The starting design was a 63-residue helical minibinder modelled against a non-specific serine/threonine protein kinase from Denticeps clupeoides. The target sequence may represent a single domain. Changes in binding reported here came from a model's assessment of each predicted complex, and neither structures nor outcomes were measured.

Target: MDQYHVLDMIGEGSFGRVYKGRKKYSGQVVALKFIQKVGRTEKELRSLKSEIDIMRRLQHPNIVLLLDSFETQREVVAVTEYAEGELFQILQDDGSLPERQVREIACQLVSALYYLHSHRILHRDMKPQNVLLGKGGVVKLCDFG

Starting design: VSWEEFFELIEEFRSGKMSSKEAYKRFKEMYEEYADDDDDDDDDELAFLLYVLAMLFKFASAR

Here is the predicted structure of the unmutated complex.
Amino acid sequence: MDQYHVLDMIGEGSFGRVYKGRKKYSGQVVALKFIQKVGRTEKELRSLKSEIDIMRRLQHPNIVLLLDSFETQREVVAVTEYAEGELFQILQDDGSLPERQVREIACQLVSALYYLHSHRILHRDMKPQNVLLGKGGVVKLCDFG
Amino acid sequence: VSWEEFFELIEEFRSGKMSSKEAYKRFKEMYEEYADDDDDDDDDELAFLLYVLAMLFKFASAR
């Protein structure tokens, strides 16, 4: 925790709370996912840690990278790449995209999902909201496991 | 619908052989065909990909 500045909360749910953060000294913007240990069984905690281990091994330009993870007395924390916006929210706001950009986005999504398929990683609740658009128009898949 | 069929279609699209309008039609048809299947197929990634691509190409401008 002393390696990161915790900024605004950007999400909340049964999974836990997600904050925008910044790594000290480098200024790298990150997402900090705080998952409470209270109310979870030992089996549930082992499952959570196994999912983090899977995320640690995922290295693909179109999949949100796990940068760090750690555990406090009260929480498990996952630190990932930050992506500013949800792709489909941006599409709804803008109305349309040039065909070239659509092709680039489609190819990135296919590449990411093929990678997951090849590594036999199952994303049980994949939703359009899990498709993010980051800096430079780079597509990032998140919240899978 | 199979991953092999899907990737062959993607290669046609990536190579420029297929327009966005044709891609939308083909991905939508594949998704509808897949979604109507009541088989115990656990390939949720393919279903998601087909859905997302159909929606994405719906927003494409043919210019």
């Amino acid at each position: 925790m002393d390696q990161y500045h915790v900024l605004d909360m950007i999400g909340e749910g049964s999974f836990g709370r997600v904050y925008k953060g910044r790594k000290k000294y480098s200024g790298q913007v990150v997402a900090l996912k705080f998952i409470q240990k209270v109310g979870r069984t030992e089996k549930e905690l082992r499952s959570l840690k196994s999912e983090i281990d899977i995320m640690r091994r995922l290295q693909h330009p179109n999949i949100v990278l796990l940068l760090d993870s750690f555990e406090t007395q009260r929480e498990v924390v996952a630190v990932t790449e930050y992506a500013e916006g949800e792709l489909f929210q941006i599409l709804q706001d803008d109305g349309s995209l040039p065909e070239r950009q659509v092709r680039e986005i489609a190819c990135q999504l296919v590449s990411a999902l093929y990678y997951l398929h090849s590594h036999r990683i199952l994303h049980r609740d994949m939703k359009p909201q899990n498709v993010l658009l980051g800096k430079g128009g780079v597509v990032k898949l998140c919240d899978f496991g | 619908v199979s991953w092999e069929e899907f990737f062959e279609l993607i290669e046609e699209f990536r190579s420029g052989k297929m327009s966005s309008k044709e891609a939308y039609k083909r991905f939508k048809e594949m998704y509808e065909e897949y979604a109507d299947d009541d088989d115990d197929d656990d390939d949720d990634e393919l279903a998601f990909l087909l859905y997302v691509l159909a929606m994405l190409f719906k927003f494409a401008s043919a210019r």

Binder helices 1 and 3 lay against a largely hydrophobic target helix running from Glu99 to His117. Helix 3 also reached target Phe88, Leu91 and the loop around Pro128, while binder Ser20 in helix 2 hydrogen-bonded to target Glu99. All mutations were in the binder. Each variant was built on and compared with the baseline, the best design up to that point.

With p.Gly16Trp in the loop after helix 1 and p.Leu56Ile and p.Phe59Val in helix 3, predicted affinity fell. Gly16 had only grazed target Arg103, but Leu56 had packed against target Val102, Ile105 and Ala106, and Phe59 against Leu91 and Gly95. The variant could not be placed reliably, leaving the cause unresolved.

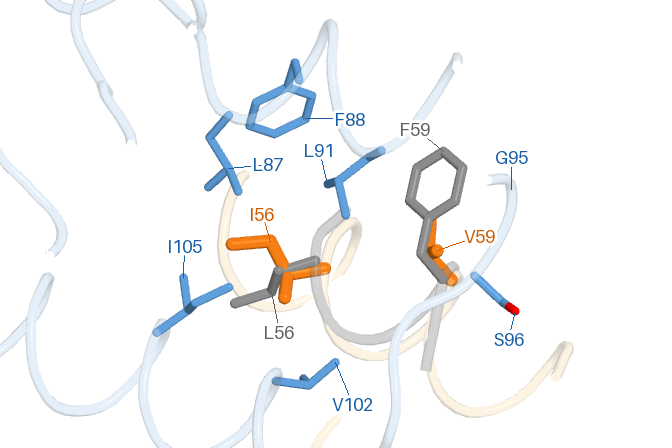
p.Leu56Ile and p.Phe59Val near target Leu91, Val102 and Ile105, with old side chains in gray, new ones in orange and target residues in blue. Only one of the repeated predictions is pictured each time, with dashes for its possible hydrogen bonds; the discussion ignores those that don't recur across predictions.

The loop mutations p.Met18Gln and p.Arg63Trp left computed binding essentially unchanged. Gln18 kept the hydrogen bond that Met18 had made to target Arg103, as suits a bond formed through the backbone. Neither residue at position 63 held a steady contact.

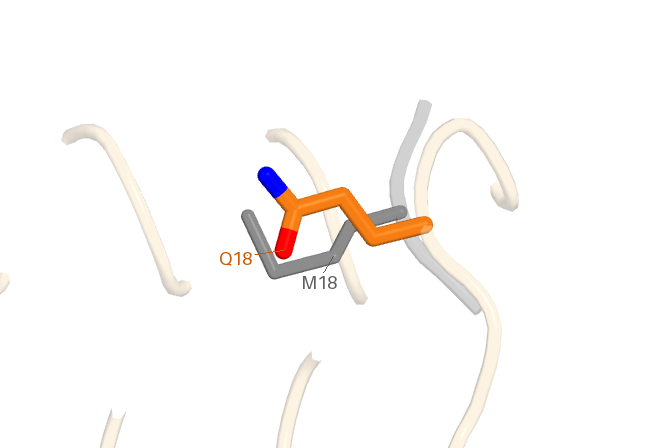
p.Met18Gln, with no target residue close enough to be drawn.

Combining p.Phe48Leu and p.Leu49Ile in helix 3 had little effect on predicted affinity. Phe48 had spanned target Leu113, Met126, Lys127, Pro128 and Val131, whereas the smaller leucine reached only Met126. Position 49 kept target Leu113 but lost Leu109 and Val110. New packing by binder Phe7 and Phe13 may have compensated.

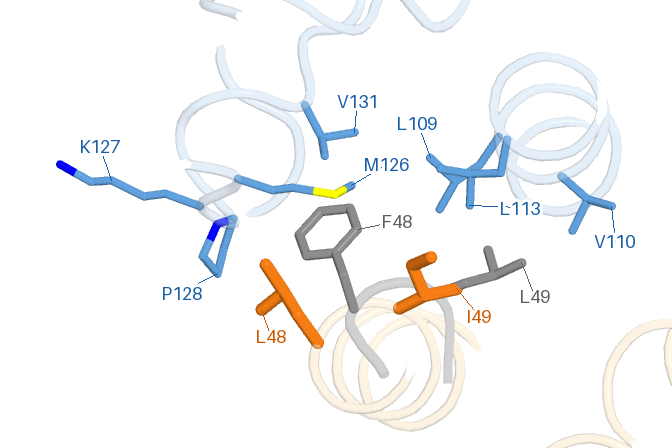
p.Phe48Leu and p.Leu49Ile beside target Leu113, Met126 and Pro128.

The helix 3 pair p.Phe57Trp and p.Phe59Val was expected to reduce affinity. No dependable pose emerged. Phe57 had rested on target Val102 and Ala106, where tryptophan may have been too bulky. Alternatively, the β-branched Val59, now present in two poorly placed variants, may have suited the helix badly.

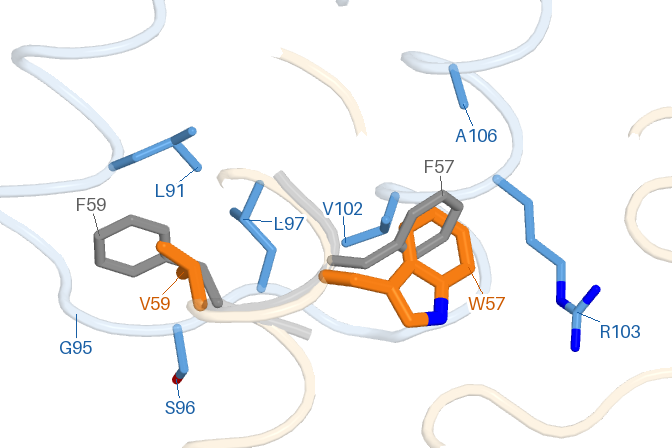
p.Phe57Trp and p.Phe59Val near target Leu91, Val102 and Ala106.

When p.Ile10Phe in helix 1 was paired with p.Phe59Lys in helix 3, predicted affinity rose sharply, and this variant became the baseline. Ile10 had touched only target Val110, while Phe10 also covered Ala106 and Cys107, small residues that plausibly left room for a ring. Lys59 still packed on target Leu91, presumably through its aliphatic stem, but lost the Gly95 contact and the backbone bond to Leu97. The broader packing pointed to Phe10, although neither mutation was tested alone.

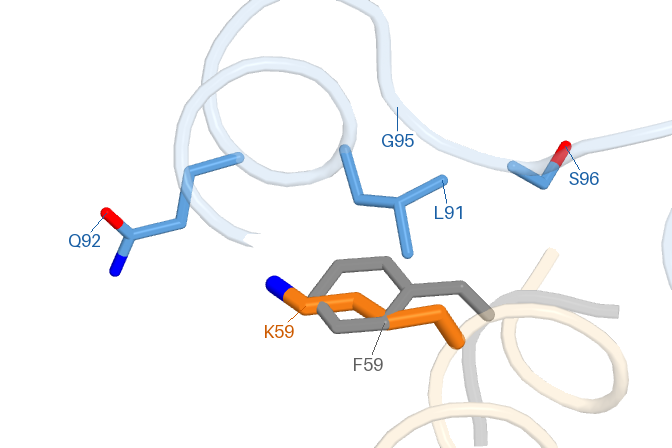
p.Phe59Lys beside target Leu91, Gln92, Gly95 and Ser96.

Introducing p.Phe10Arg and, just beyond helix 3, p.Ala60Leu sent computed binding down steeply. Arg10 hydrogen-bonded to target Ser111 but left Ala106, and binder Phe6 and Phe7 both lost target Val110. Position 60 shifted from target Val102 to Glu99. A charge on this nonpolar patch probably cost more than the new bond returned.

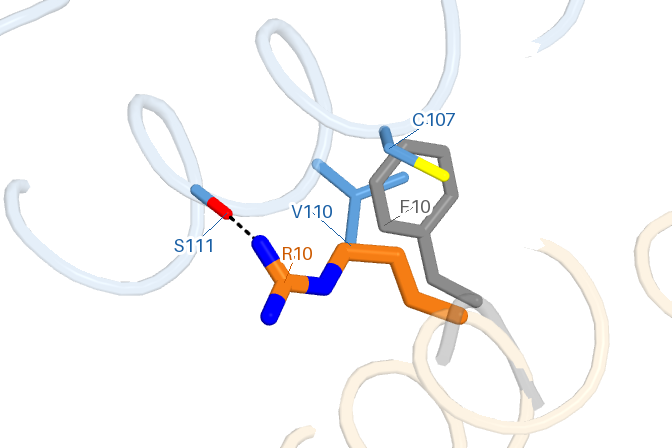
p.Phe10Arg near target Cys107, Val110 and Ser111, with the old binder superimposed on the new pose.

For p.Val52Ile with p.Met55Arg, both in helix 3, predicted affinity fell. Val52 and Met55 had both packed against target Phe88. Ile52 instead met target Leu109 and Pro128, and Arg55 met Leu91. Losing that cover over the aromatic ring may have outweighed new hydrogen bonds from binder Lys59 to the target backbone.

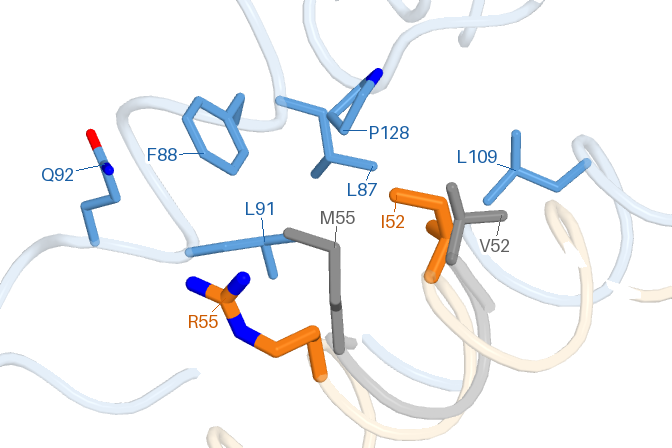
p.Val52Ile and p.Met55Arg among target Phe88, Leu91, Leu109 and Pro128.

Computed binding for p.Glu45Ser with p.Phe48Leu, also in helix 3, went down. Glu45 had lain along target Leu113, Leu116 and His117, whereas the short serine merely brushed Leu113. Leu48 lost target Leu113 and Val131. Since Leu48 had been tolerated in another context, the shortening at position 45 was the likelier cause.

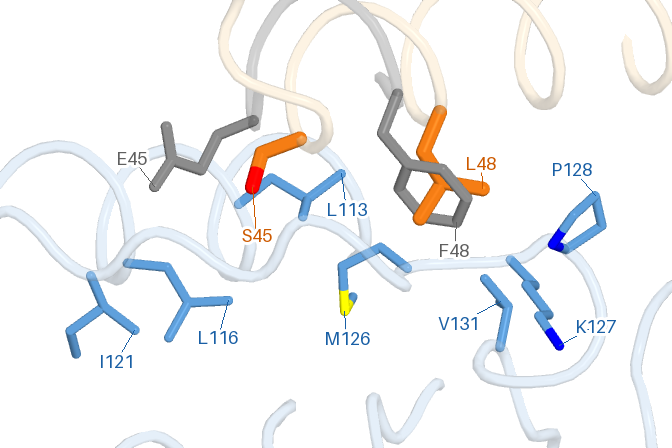
p.Glu45Ser and p.Phe48Leu near target Leu113, Leu116 and Val131.

In helix 1, p.Phe6Tyr plus p.Phe7Asp was expected to reduce affinity substantially. Tyr6 preserved the contact with target Val110. Asp7 still touched target Tyr114 and hydrogen-bonded to it, but no longer reached Val110. A small carboxylate was probably a poor substitute for a ring on this hydrophobic surface.

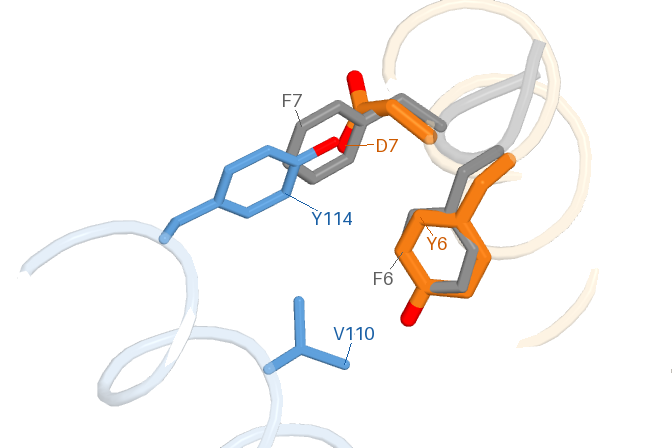
p.Phe6Tyr and p.Phe7Asp beside target Val110 and Tyr114.

A variant carrying p.Phe10Leu and the helix 3 mutation p.Tyr51Thr showed a large fall in predicted affinity. Leu10 retained only target Val110, giving up Ala106 and Cys107, and Thr51 lost the tyrosine's packing on target Pro128. Both smaller side chains apparently left nonpolar surface uncovered.

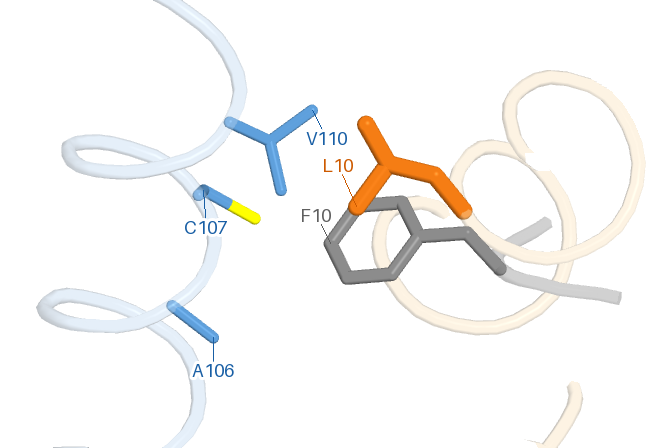
p.Phe10Leu facing target Ala106, Cys107 and Val110.

With p.Leu53Ile and p.Met55Ile in helix 3, computed binding went down markedly. Ile53 kept target Ala106, and Ile55 kept Phe88 but lost Pro128. Nearby, binder Leu56 left target Val102 and Ala106 for Leu87, suggesting that the β-branched side chains had altered how the helix sat.

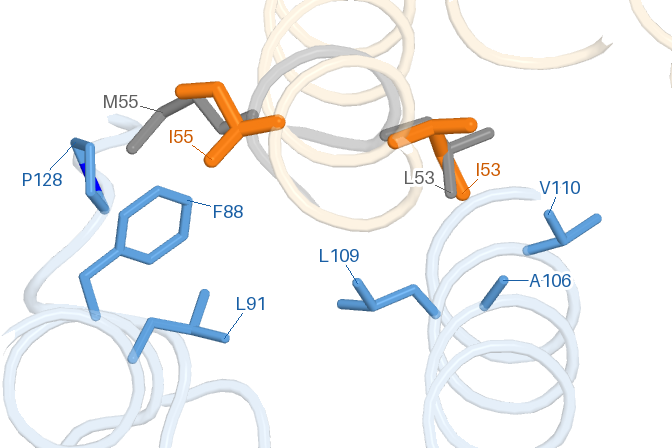
p.Leu53Ile and p.Met55Ile near target Phe88, Ala106 and Pro128.

The combination of p.Phe7Glu and p.Leu56Gly was expected to reduce affinity greatly, and its placement was uncertain. Glutamate put a charge where Phe7 had covered target Val110 and Tyr114. Glycine removed the side chain that had met target Val102, Ile105 and Ala106, and may also have loosened helix 3.

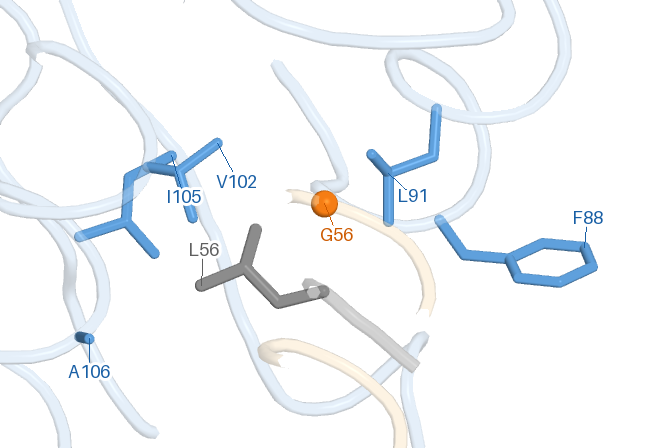
p.Leu56Gly near target Val102, Ile105 and Ala106.

Together, p.Phe10Met, p.Val52Pro and p.Ala60Ser made predicted affinity fall far below the baseline. Without a trustworthy pose, the fate of their former contacts, including target Val110, Phe88 and Val102 respectively, could not be followed. Proline, which lacks a backbone amide hydrogen, may have disrupted helix 3.

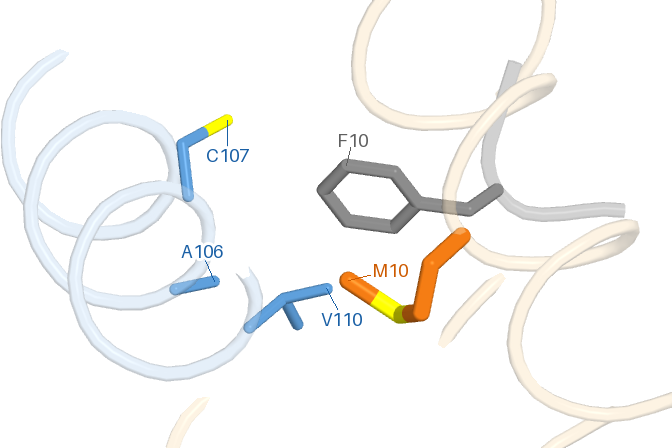
p.Phe10Met beside target Ala106, Cys107 and Val110.

After p.Phe7Val, p.Phe10Leu and the helix 2 mutation p.Ser20Leu, computed binding went down sharply. Val7 made no lasting contact, and Leu10 again reached only target Val110. Leu20 packed against target Glu99 but lost the hydrogen bonds that serine had made. Any of these losses could have contributed.

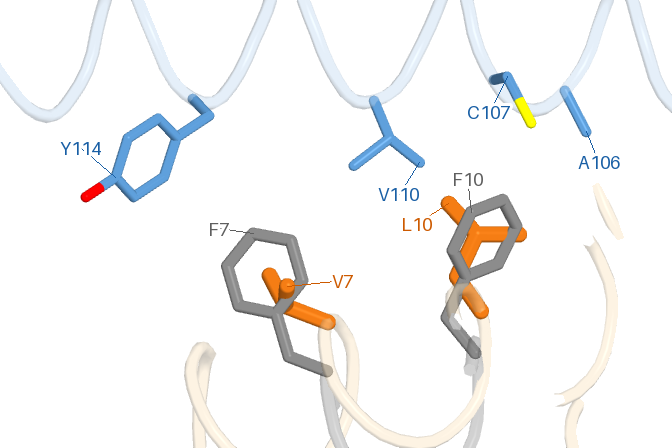
p.Phe7Val and p.Phe10Leu near target Ala106, Cys107, Val110 and Tyr114.

Pairing p.Glu45Met with p.Ala60Ser was expected to reduce affinity. Met45 kept target Leu116 and His117 but lost Leu113, while Ser60 stayed on Val102. Binder Trp3 and Phe7 also lost packing on target Tyr114 and Val110, respectively. These modest shifts did not clearly explain the result.

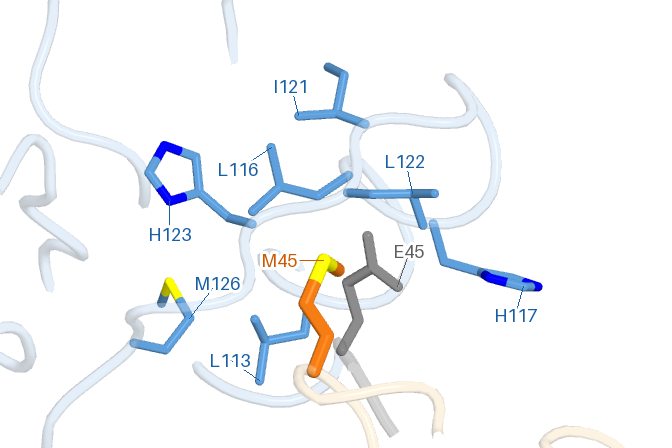
p.Glu45Met near target Leu113, Leu116 and His117.

With p.Phe6Met, p.Glu45Gln and p.Leu49Ile, predicted affinity rose, and the variant was adopted as the baseline. Gln45 moved from the target helix to the following loop, packing on Leu122 and hydrogen-bonding to the backbone of Ile121 and His123. Its amide can donate hydrogen bonds, unlike a charged glutamate, which offered a plausible but unproven explanation. Met6 lost steady contact with the target, and Ile49 kept target Leu109 and Leu113 but not Val110, which binder Leu53 now touched.

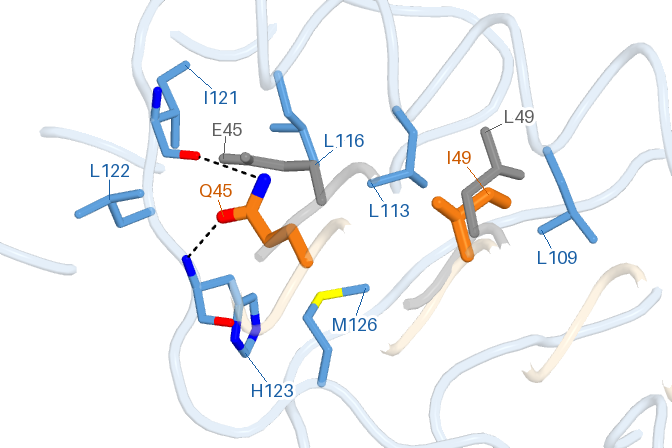
p.Glu45Gln and p.Leu49Ile among target Leu109, Leu113, Ile121, Leu122 and His123.

For the loop mutations p.Asp42Glu and p.Arg63Asn, computed binding stayed about level. Neither acidic residue at position 42 engaged the target consistently, and Asn63 gave up only a glancing contact with target Pro98.

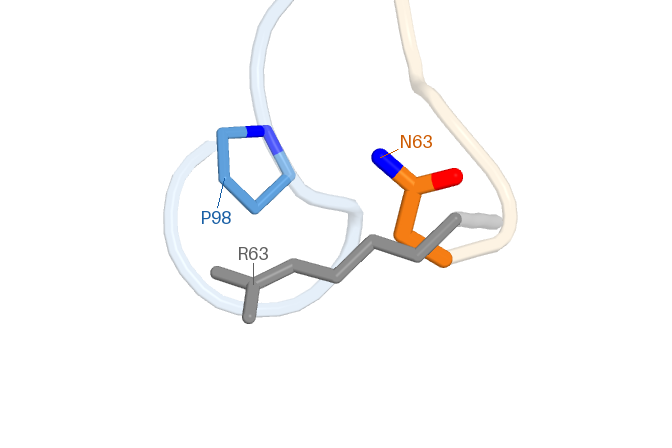
p.Arg63Asn near target Pro98.

Combining p.Leu46Thr in helix 3 with p.Arg63Asn produced a steep fall in predicted affinity. Because Asn63 had just been tolerated, Thr46 was the probable cause. Leu46 had made no steady target contact and threonine only skimmed target Leu113, so the effect may have been indirect, through the binder's own fold. Consistent with this, binder Tyr51 lost target Pro128 and Leu56 lost Val102.

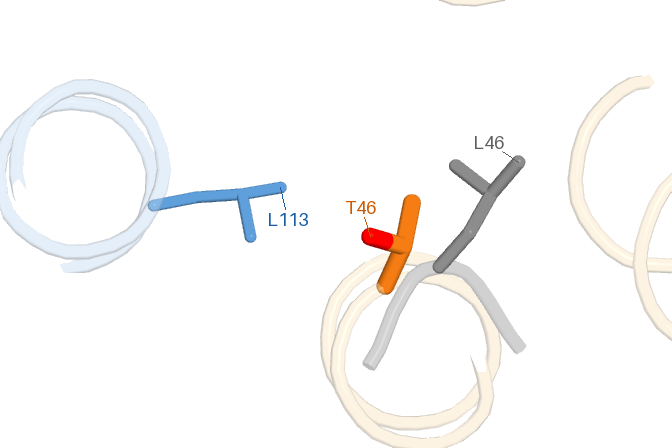
p.Leu46Thr near target Leu113.

The best design overall carried p.Phe6Met, p.Ile10Phe, p.Glu45Gln, p.Leu49Ile and p.Phe59Lys. Its interface was modelled with confidence, and its predicted affinity was far above that of the starting design.

Final design: VSWEEMFELFEEFRSGKMSSKEAYKRFKEMYEEYADDDDDDDDDQLAFILYVLAMLFKKASAR

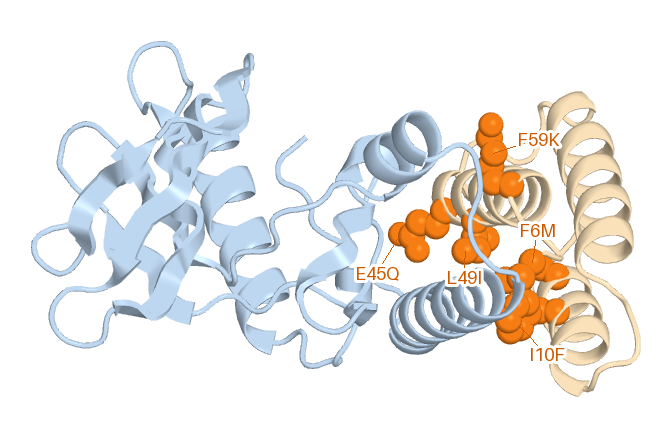
The final complex, with the target in pale blue, the binder in pale orange and side chains differing from the start as orange spheres.

Although mutations were never tested singly, the predictions favored broad hydrophobic cover of the target's central helix. Binder Phe7 and Phe10 supplied rings over target Ala106, Cys107, Val110 and Tyr114, while Leu53, Leu56 and Phe57 covered the stretch from Val102 to Val110. Binder Val52 and Met55 covered target Phe88, and Tyr51 met Pro128. At the edges, the favored residues were polar: Gln45 against the backbone of target Ile121 and His123, Ser20 against Glu99, and Lys59 beside Leu91. Positions 18, 42 and 63 tolerated the changes tried. The predictions disfavored variants with charged or smaller residues at positions 7 and 10, glycine or proline within helix 3, β-branched residues at 55, 56 or 59, or threonine in place of Leu46.